The target is an ABM domain-containing protein from Actinomycetes.

Target sequence: MIIVAGHLKIATGSREDFLERSLDAIGTARTAPGCLDYSVSPDPIDVDRVNVCEIWRDADALEAFRGSGIDDAQGLLVVAAAVGQFDVN

Starting nanobody, numbered sequentially along the chain: QVQLVETGGGLVQAGGSLRLSCATSGFTFSKRSMGWYRQAPGKERELVASITSGGSTDYADSVKGRFTISRDNAKNTISLEMNSLKPDDTAVYYCNIAVTRYNLNPNWGQGTQVTVSS

In silico complex, binder last:
């Protein structure tokens, strides 16, 4: 089981745009083979922070999905990241 | 390794103009979308202007009609032409490439200071 979790810092004023652009990726991930959970959520304290949590059955399921994760316009909005990948037996 | 060097900042009177330049290396410039960002003292970094690999542009509402982003694929540079400058435009200006799913951590240069006096 693979957990991908942490947060992104979004260019100020752009968090709502980032979250709207995430909707298709969230929908696609939640129907992808081996996805156990997928969320992209606004932080209740920091208005420019987005929290991420993904749970995948295995690394192959995660790699099969990663090509559809973030588009180019959405990638311009990320100004920092602290996201880890953890292997859980 | 990705390198980004911002130049062209300075001190200017309100209503004046500046042109910023971003020299890049270490990636396939023509295939990447890029942006200009700014960060004022005590404030968070904001996206000011963006340009896709195909040349489509977008701007923050606060700079629309005053700022113009452009790219030169032959020189691997992007530029920001800033007109009708206001004191609120005072910030350090940075360029960067869009992050990808495989590398979410942006690599920031030193930036270039723009100071607009009233």
């Amino acid at each position: 089981m693979i957990i991908v979790a942490g947060h992104l810092k979004i260019a100020t004023g752009s968090r709502e745009d980032f979250l709207e652009r995430s909707l298709d990726a969230i929908g696609t991930a939640r129907t992808a083979p081996g996805c156990l959970d997928y969320s992209v959520s606004p932080d209740p304290i920091d208005v420019d922070r987005v929290n991420v949590c993904e749970i995948w059955r295995d690394a192959d399921a995660l790699e099969a999905f990663r090509g559809s994760g973030i588009d180019d316009a959405q990638g311009l909005l990320v100004v920092a990241a602290a996201v880890g990948q953890f292997d859980v037996n | 390794q990705v390198q980004l060097v911002e130049t062209g900042g300075g001190l200017v009177q309100a209503g004046g103009s500046l042109r910023l330049s971003c020299a890049t290396s270490g990636f396939t410039f023509s295939k990447r979308s890029m942006g200009w960002y700014r960060q004022a003292p005590g404030k968070e970094r904001e996206l000011v202007a963006s340009i896709t690999s195909g040349g489509s542009t977008d701007y923050a509402d606060s700079v629309k009609g005053r700022f113009t982003i452009s790219r030169d694929n032959a020189k691997n540079t992007i530029s920001l032409e800033m007109n009708s400058l206001k004191p609120d435009d005072t910030a350090v200006y940075y360029c960067n490439i869009a992050v990808t799913r495989y590398n979410l951590n942006p690599n920031w240069g030193q930036g270039t200071q723009v100071t607009v006096s009233s």

Every structure and every effect on binding described here is a computational prediction, not a measurement.

## S50K in CDR2

With S50K present, the binder's hold on the target is predicted to loosen sharply. In the starting design, our baseline, S50 only grazes the target's helical L76. The variant has no reliable pose to inspect, but a long, charged lysine may be hard to accommodate beside that hydrophobic side chain.

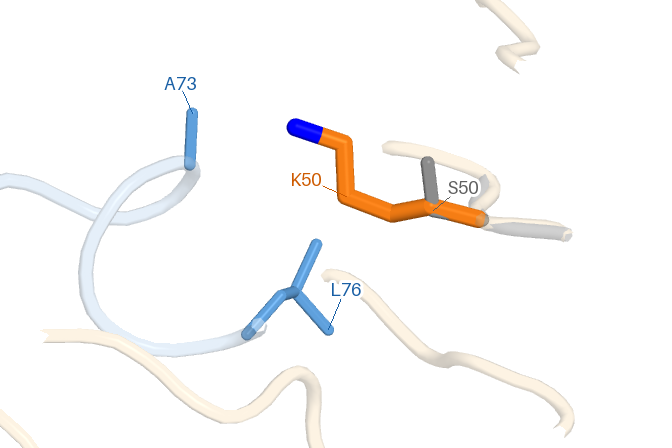
S50K overlaid on the baseline pose near target A73 and L76, with the old side chain in gray, the new one in orange and target residues in blue. Here and below, any dashes link polar atoms that lie close in one sampled model; the text goes by what most predictions agree on, which may be fewer bonds.

## P106D in CDR3

Adding P106D to the binder should make predicted binding much weaker. The proline ring rests against V79 and A80 on a target strand, and with aspartate the complex cannot be placed confidently. I suspect a carboxylate is a poor replacement against these nonpolar side chains. The baseline keeps its proline.

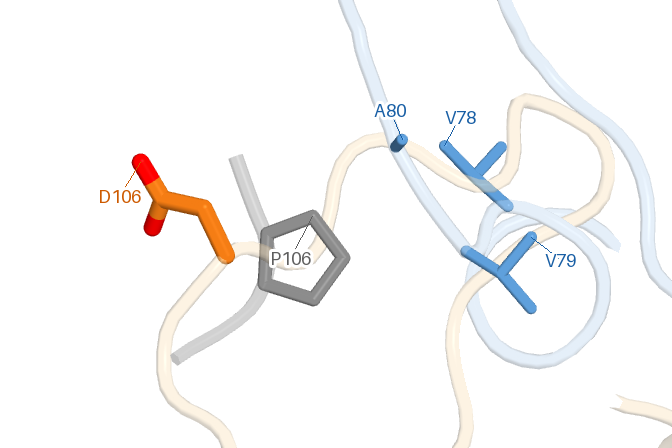
P106D overlaid on the baseline pose, with target V78, V79 and A80.

## A98Y in CDR3

The prediction for A98Y is severely impaired binding. The binder's A98 nestles against D72, G75 and L76 on a target helix, where the glycine allows a close approach. Tyrosine gives no dependable pose, plausibly because its ring needs far more room than a methyl group. Alanine stays.

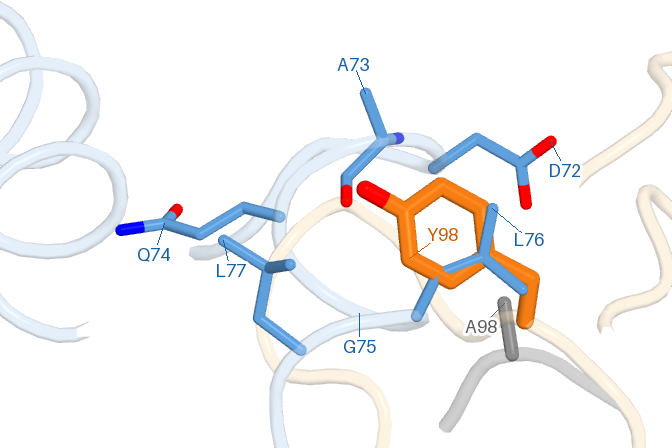
A98Y overlaid on the baseline pose, with target residues D72 through L77.

## P106F in CDR3

My read on P106F is probably no real difference in predicted affinity. Phenylalanine keeps the proline's contacts with target V79 and A80 and extends to V78 and A81. Nearby, binder L104 picks up target L8 and A81, while binder R101 leaves target R66 to hydrogen-bond with Y38. A hydrophobic ring seems acceptable here, but the broader contact brings no clear benefit and the baseline stands.

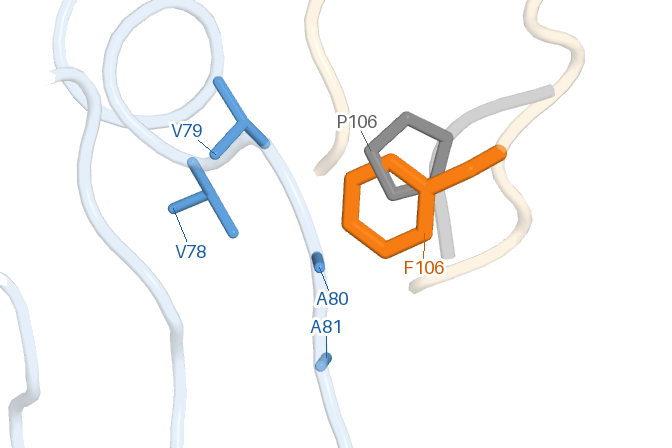
P106F beside target V78, V79, A80 and A81.

## T100G in CDR3

Against the baseline, T100G likely ties on predicted binding. The threonine only brushes I70 in a target loop, and glycine makes no consistent contact at all. That suggests the threonine side chain contributes little. The baseline is unchanged.

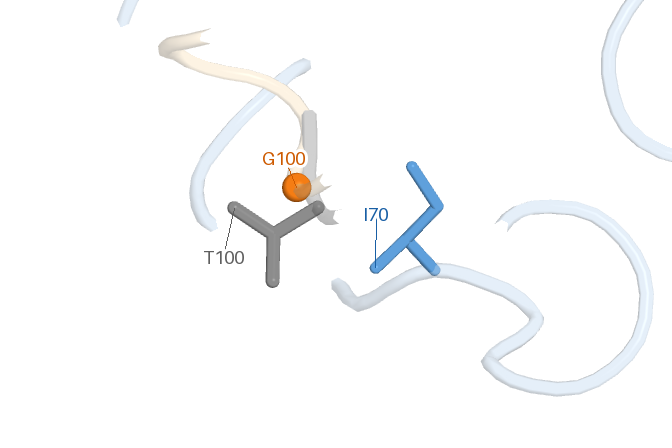
T100G near target I70.

## P106A in CDR3

The P106A variant shows much poorer predicted binding. Where proline lies against target V79 and A80, alanine leaves the complex without a trustworthy pose. Since phenylalanine is tolerated, being nonpolar is apparently not enough, and the side chain may also need the surface area of a ring. Proline is retained.

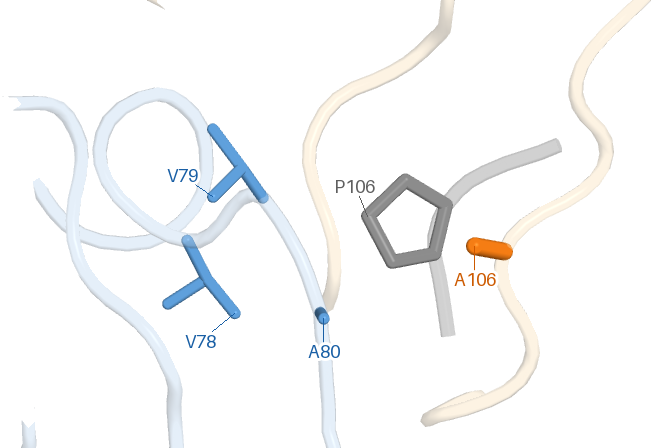
P106A with target V78, V79 and A80.

## V99I in CDR3

Once V99I is in place, the binder's grip is expected to loosen. V99 makes a main-chain hydrogen bond with target G75 and fits against G75 and V78. Isoleucine holds none of these steadily, and the pose shifts: binder Y37 and P106 stop packing against target V79, and binder R101 comes off target R66. An extra carbon appears enough to disturb the fit, so valine stays.

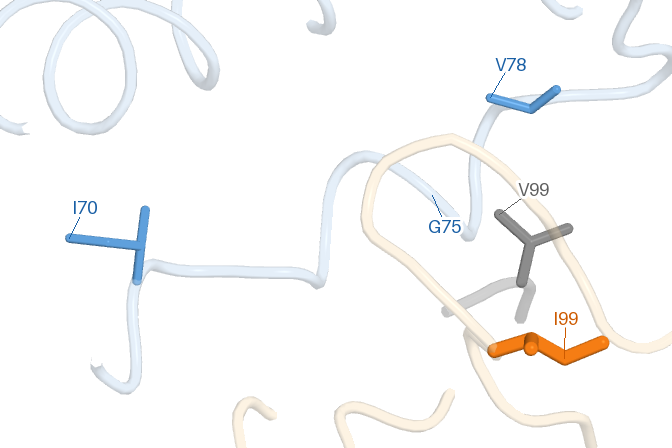
V99I with target I70, G75 and V78.

## V99L in CDR3

Introducing V99L should weaken predicted binding considerably. This time no convincing pose emerges to replace valine's backbone bond to target G75 and its contact with V78. Leucine and isoleucine are both hydrophobic and both larger than valine, so I infer that space is limiting. Leucine's lack of β-branching may add to the problem, and it is not kept.

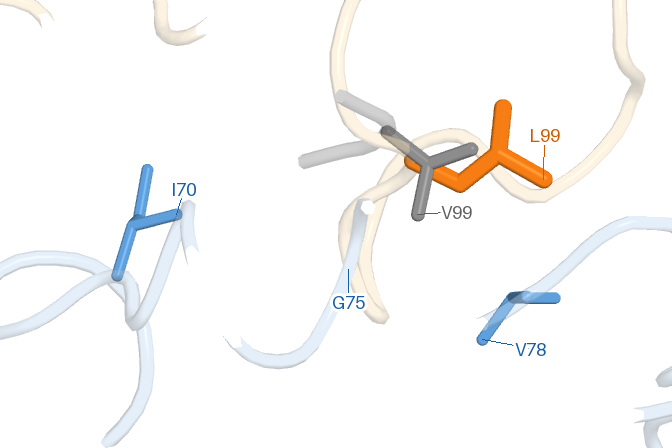
V99L with target I70, G75 and V78.

## L104Y in CDR3

For L104Y, the modelled result is essentially unaltered binding. Tyrosine preserves leucine's contact with target V83, reaches L8 and hydrogen-bonds to E54, all on target strands. Meanwhile, binder R101 loses its contact with target R66. A ring with a polar tip suits this mixed surface, but there is no net gain and the baseline keeps leucine.

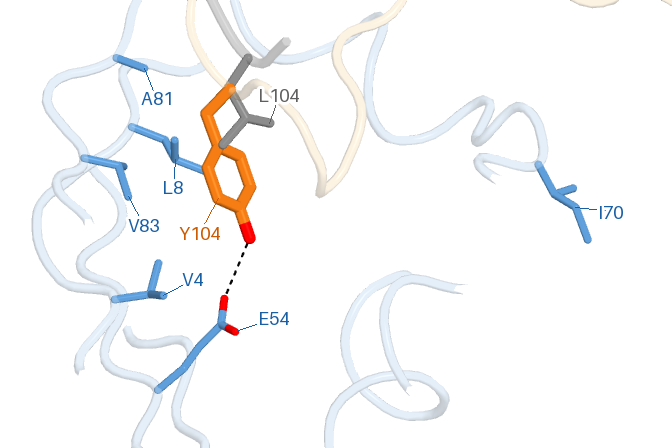
L104Y among target residues including L8, E54 and V83.

## L104A in CDR3

I read L104A as a probable loss in predicted affinity. Leucine sits against target V83, whereas alanine only skims L8, E54 and V83, and the binder moves. Its framework residues E44, R45 and L47 find new hydrogen bonds to target H7, A81 and V79, respectively. However, binder Y37 lets go of target L76 and V79, and binder A98 loses L76. A sizeable side chain at 104 seems to steady the original pose, so leucine remains.

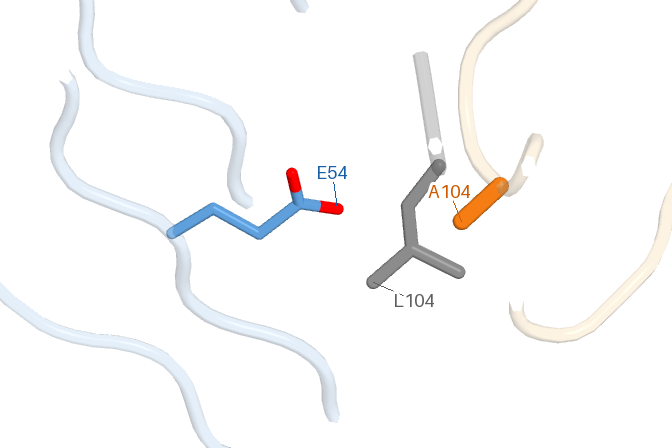
L104A near target E54, with the old binder overlaid on the new pose.

## R32K in CDR1

Compared with the baseline, R32K likely loses on predicted binding. Neither arginine nor lysine touches the target consistently here, and the charge is conserved, so the contacts do not explain the result. Arginine stays.

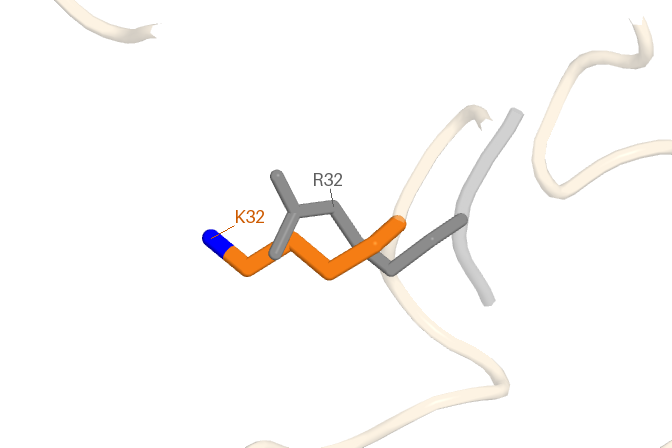
R32K, with no target residue close enough to be drawn.

## P106G in CDR3

The P106G variant shows weaker binding in the prediction. Glycine gives up proline's contacts with target V79 and A80, and the pose shifts. Binder W108 loses both its packing and its hydrogen bond to target V79, while binder R101 swaps target R66 for Y38. This again suggests that a ring at 106 supports the interface along this strand, though it is unclear why glycine costs less than alanine. Proline is kept.

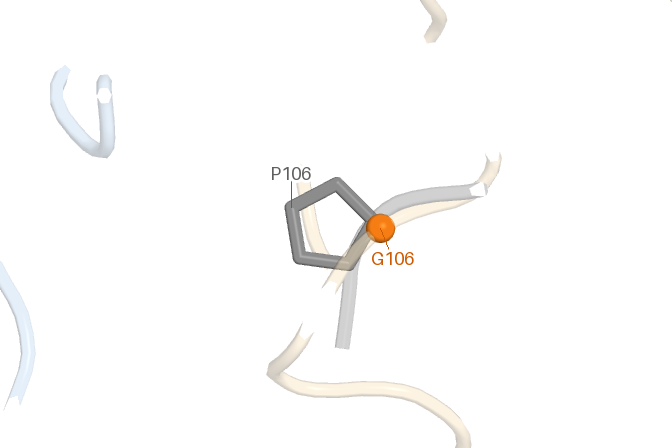
P106G, with the old binder overlaid on the new pose and no target residue close enough to be drawn.

## A98W in CDR3

Provided A98W is present, the binder's hold is expected to slacken drastically. Alanine's snug contact with target D72, G75 and L76 gives way to a complex with no credible pose. As with tyrosine, the simplest reading is that an aromatic ring cannot fit against this helix. The baseline stands.

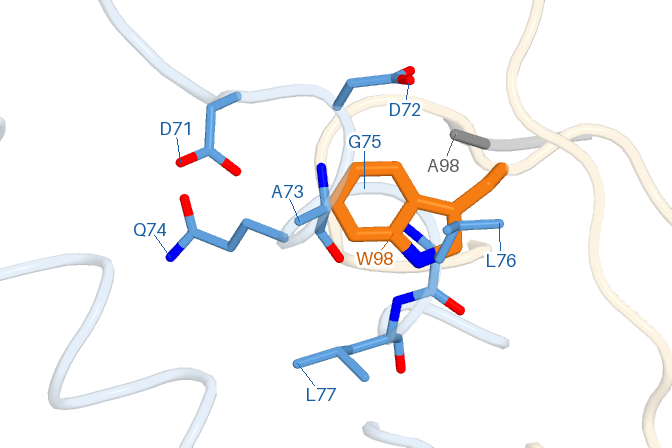
A98W overlaid on the baseline pose, with target residues D71 through L77.

## A98V in CDR3

Adding A98V should make modelled binding far weaker. Valine is a modest enlargement of the alanine facing target D72, G75 and L76, yet it too yields no reliable pose. Every larger residue tried here fares badly, which points to very little clearance. Alanine is retained.

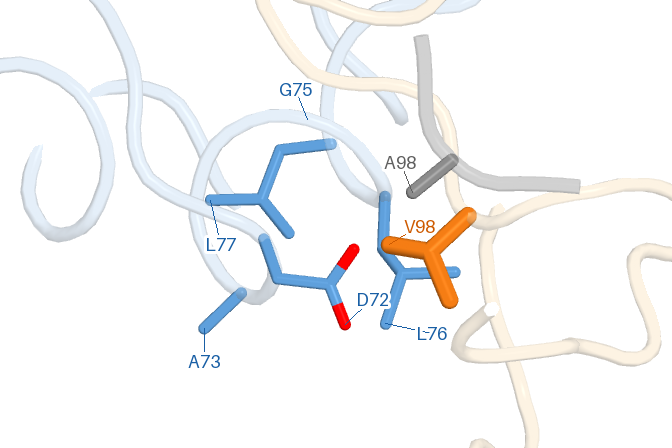
A98V overlaid on the baseline pose, with target D72, A73, G75, L76 and L77.

## T100F in CDR3

The computed outcome for T100F is impaired binding. Threonine's glancing contact with target I70 is replaced by a phenyl ring against D72. That aspartate also gains a salt bridge from binder R32 and a hydrogen bond from the backbone of binder S33. Binder S50 settles against target L76, but binder P106 loses target V79. Covering a carboxylate with a nonpolar ring may be costly, as may the lost strand contact. The substitution is dropped.

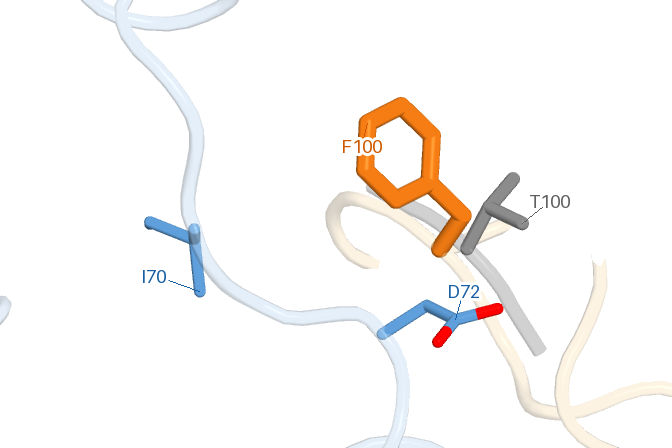
T100F with target I70 and D72.

## T100P in CDR3

My read on T100P is a probable gain in predicted affinity. Where threonine hardly meets target I70, proline makes a main-chain hydrogen bond with it, necessarily through its carbonyl because proline has no amide hydrogen. The backbone of binder S33 bonds to target D72. Binder Y102 now lies against target L8 and hydrogen-bonds to E54, although binder L104 leaves target V83.

Since glycine is neutral and phenylalanine unfavorable here, I suspect proline works by restraining CDR3 in a shape that presents its backbone and neighbors well. This variant becomes the baseline.

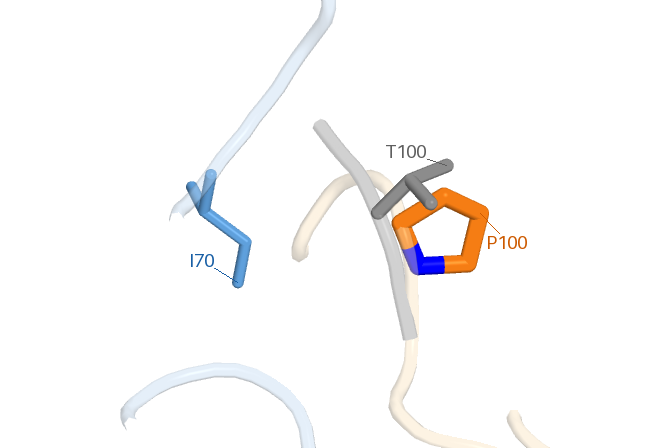
T100P beside target I70.

## Y102R in CDR3

Against the new baseline, Y102R likely wins on predicted binding. The tyrosine lies on target L8, V52 and I70 and hydrogen-bonds to E54. Arginine keeps that packing, turns the E54 interaction into a salt bridge and adds a hydrogen bond to target Y38. Its aliphatic stem and charged tip appear well matched to a hydrophobic patch with an acidic residue alongside. The baseline now carries T100P/Y102R.

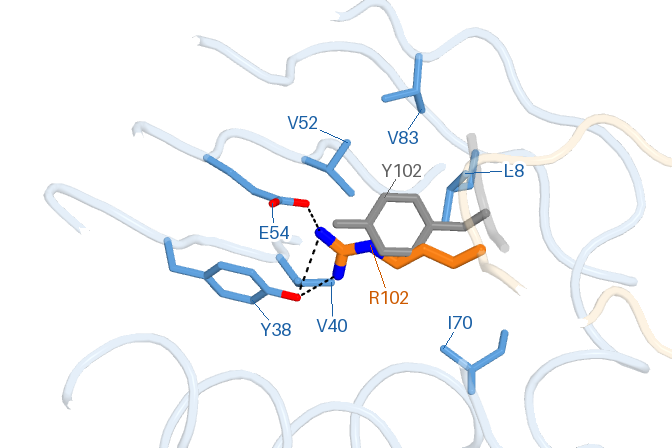
Y102R among target residues including L8, Y38, V52, E54 and I70.

## R101E in CDR3

The R101E variant shows about the same predicted binding. R101 lies against target R66 despite their like charges, so a reversal might seem attractive. But glutamate forms no salt bridge there and only grazes target G69 and I70. Binder R102 gains contact with target F18 while itself coming close to R66, and binder R32 loses the salt bridge it has with target D72 in this baseline. These changes may offset one another, and R101 stays.

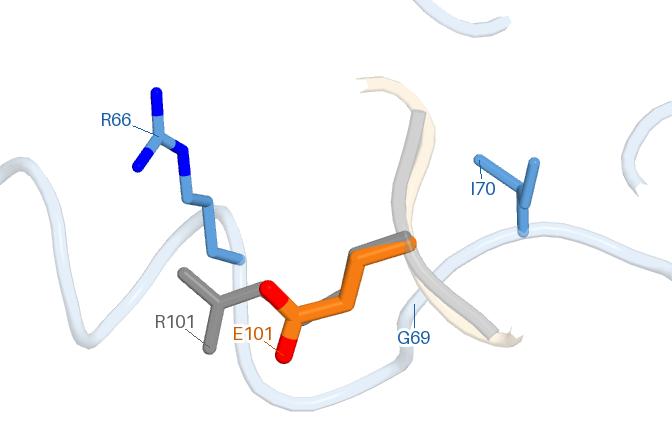
R101E with target R66, G69 and I70.

## What the predictions favor

The best design is T100P/Y102R, which has a confidently modelled interface and is predicted to bind far better than the starting nanobody.

Final sequence: QVQLVETGGGLVQAGGSLRLSCATSGFTFSKRSMGWYRQAPGKERELVASITSGGSTDYADSVKGRFTISRDNAKNTISLEMNSLKPDDTAVYYCNIAVPRRNLNPNWGQGTQVTVSS

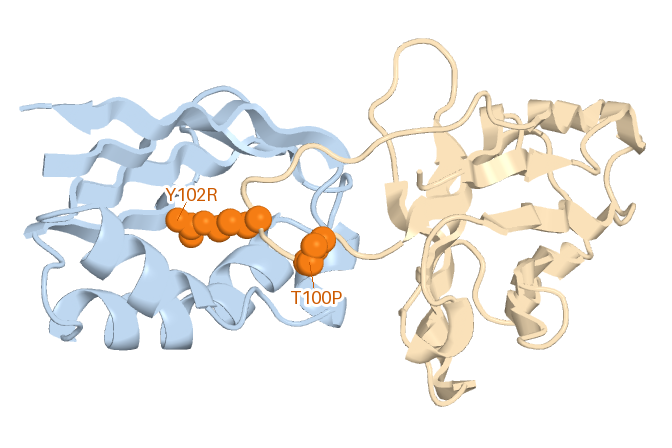
The final complex, with the target in pale blue, the binder in pale orange and the side chains changed by T100P/Y102R as orange spheres.

The predictions favor a close fit against the target helix around D72, G75 and L76. That means alanine at binder position 98 and valine at 99, whose backbone bonds to G75. Next door, proline at 100 bonds to the backbone of target I70. Position 102 does best with a long, positively charged side chain that can cross target L8, V52 and I70 and engage E54 and Y38.

Along the target strand at V79 and A80, binder position 106 needs a nonpolar ring, either proline or phenylalanine. Framework Y37 and W108 also pack against V79 and hydrogen-bond to the target backbone. In the final model, binder R32 and S33 engage target D72 and binder R45 bonds to the backbone of target T12. Of these supporting residues only R32 is varied, and arginine is preferred to lysine. In the starting background, position 104 accepts leucine or tyrosine but suffers with alanine.

The predictions argue against enlarging 98 or 99, placing lysine at 50 or phenylalanine at 100, and putting a small or acidic residue at 106. Extra contacts alone are a poor guide: the predicted gains come with a backbone bond to I70 and a charge matched to E54, while the close fit at the helix is preserved.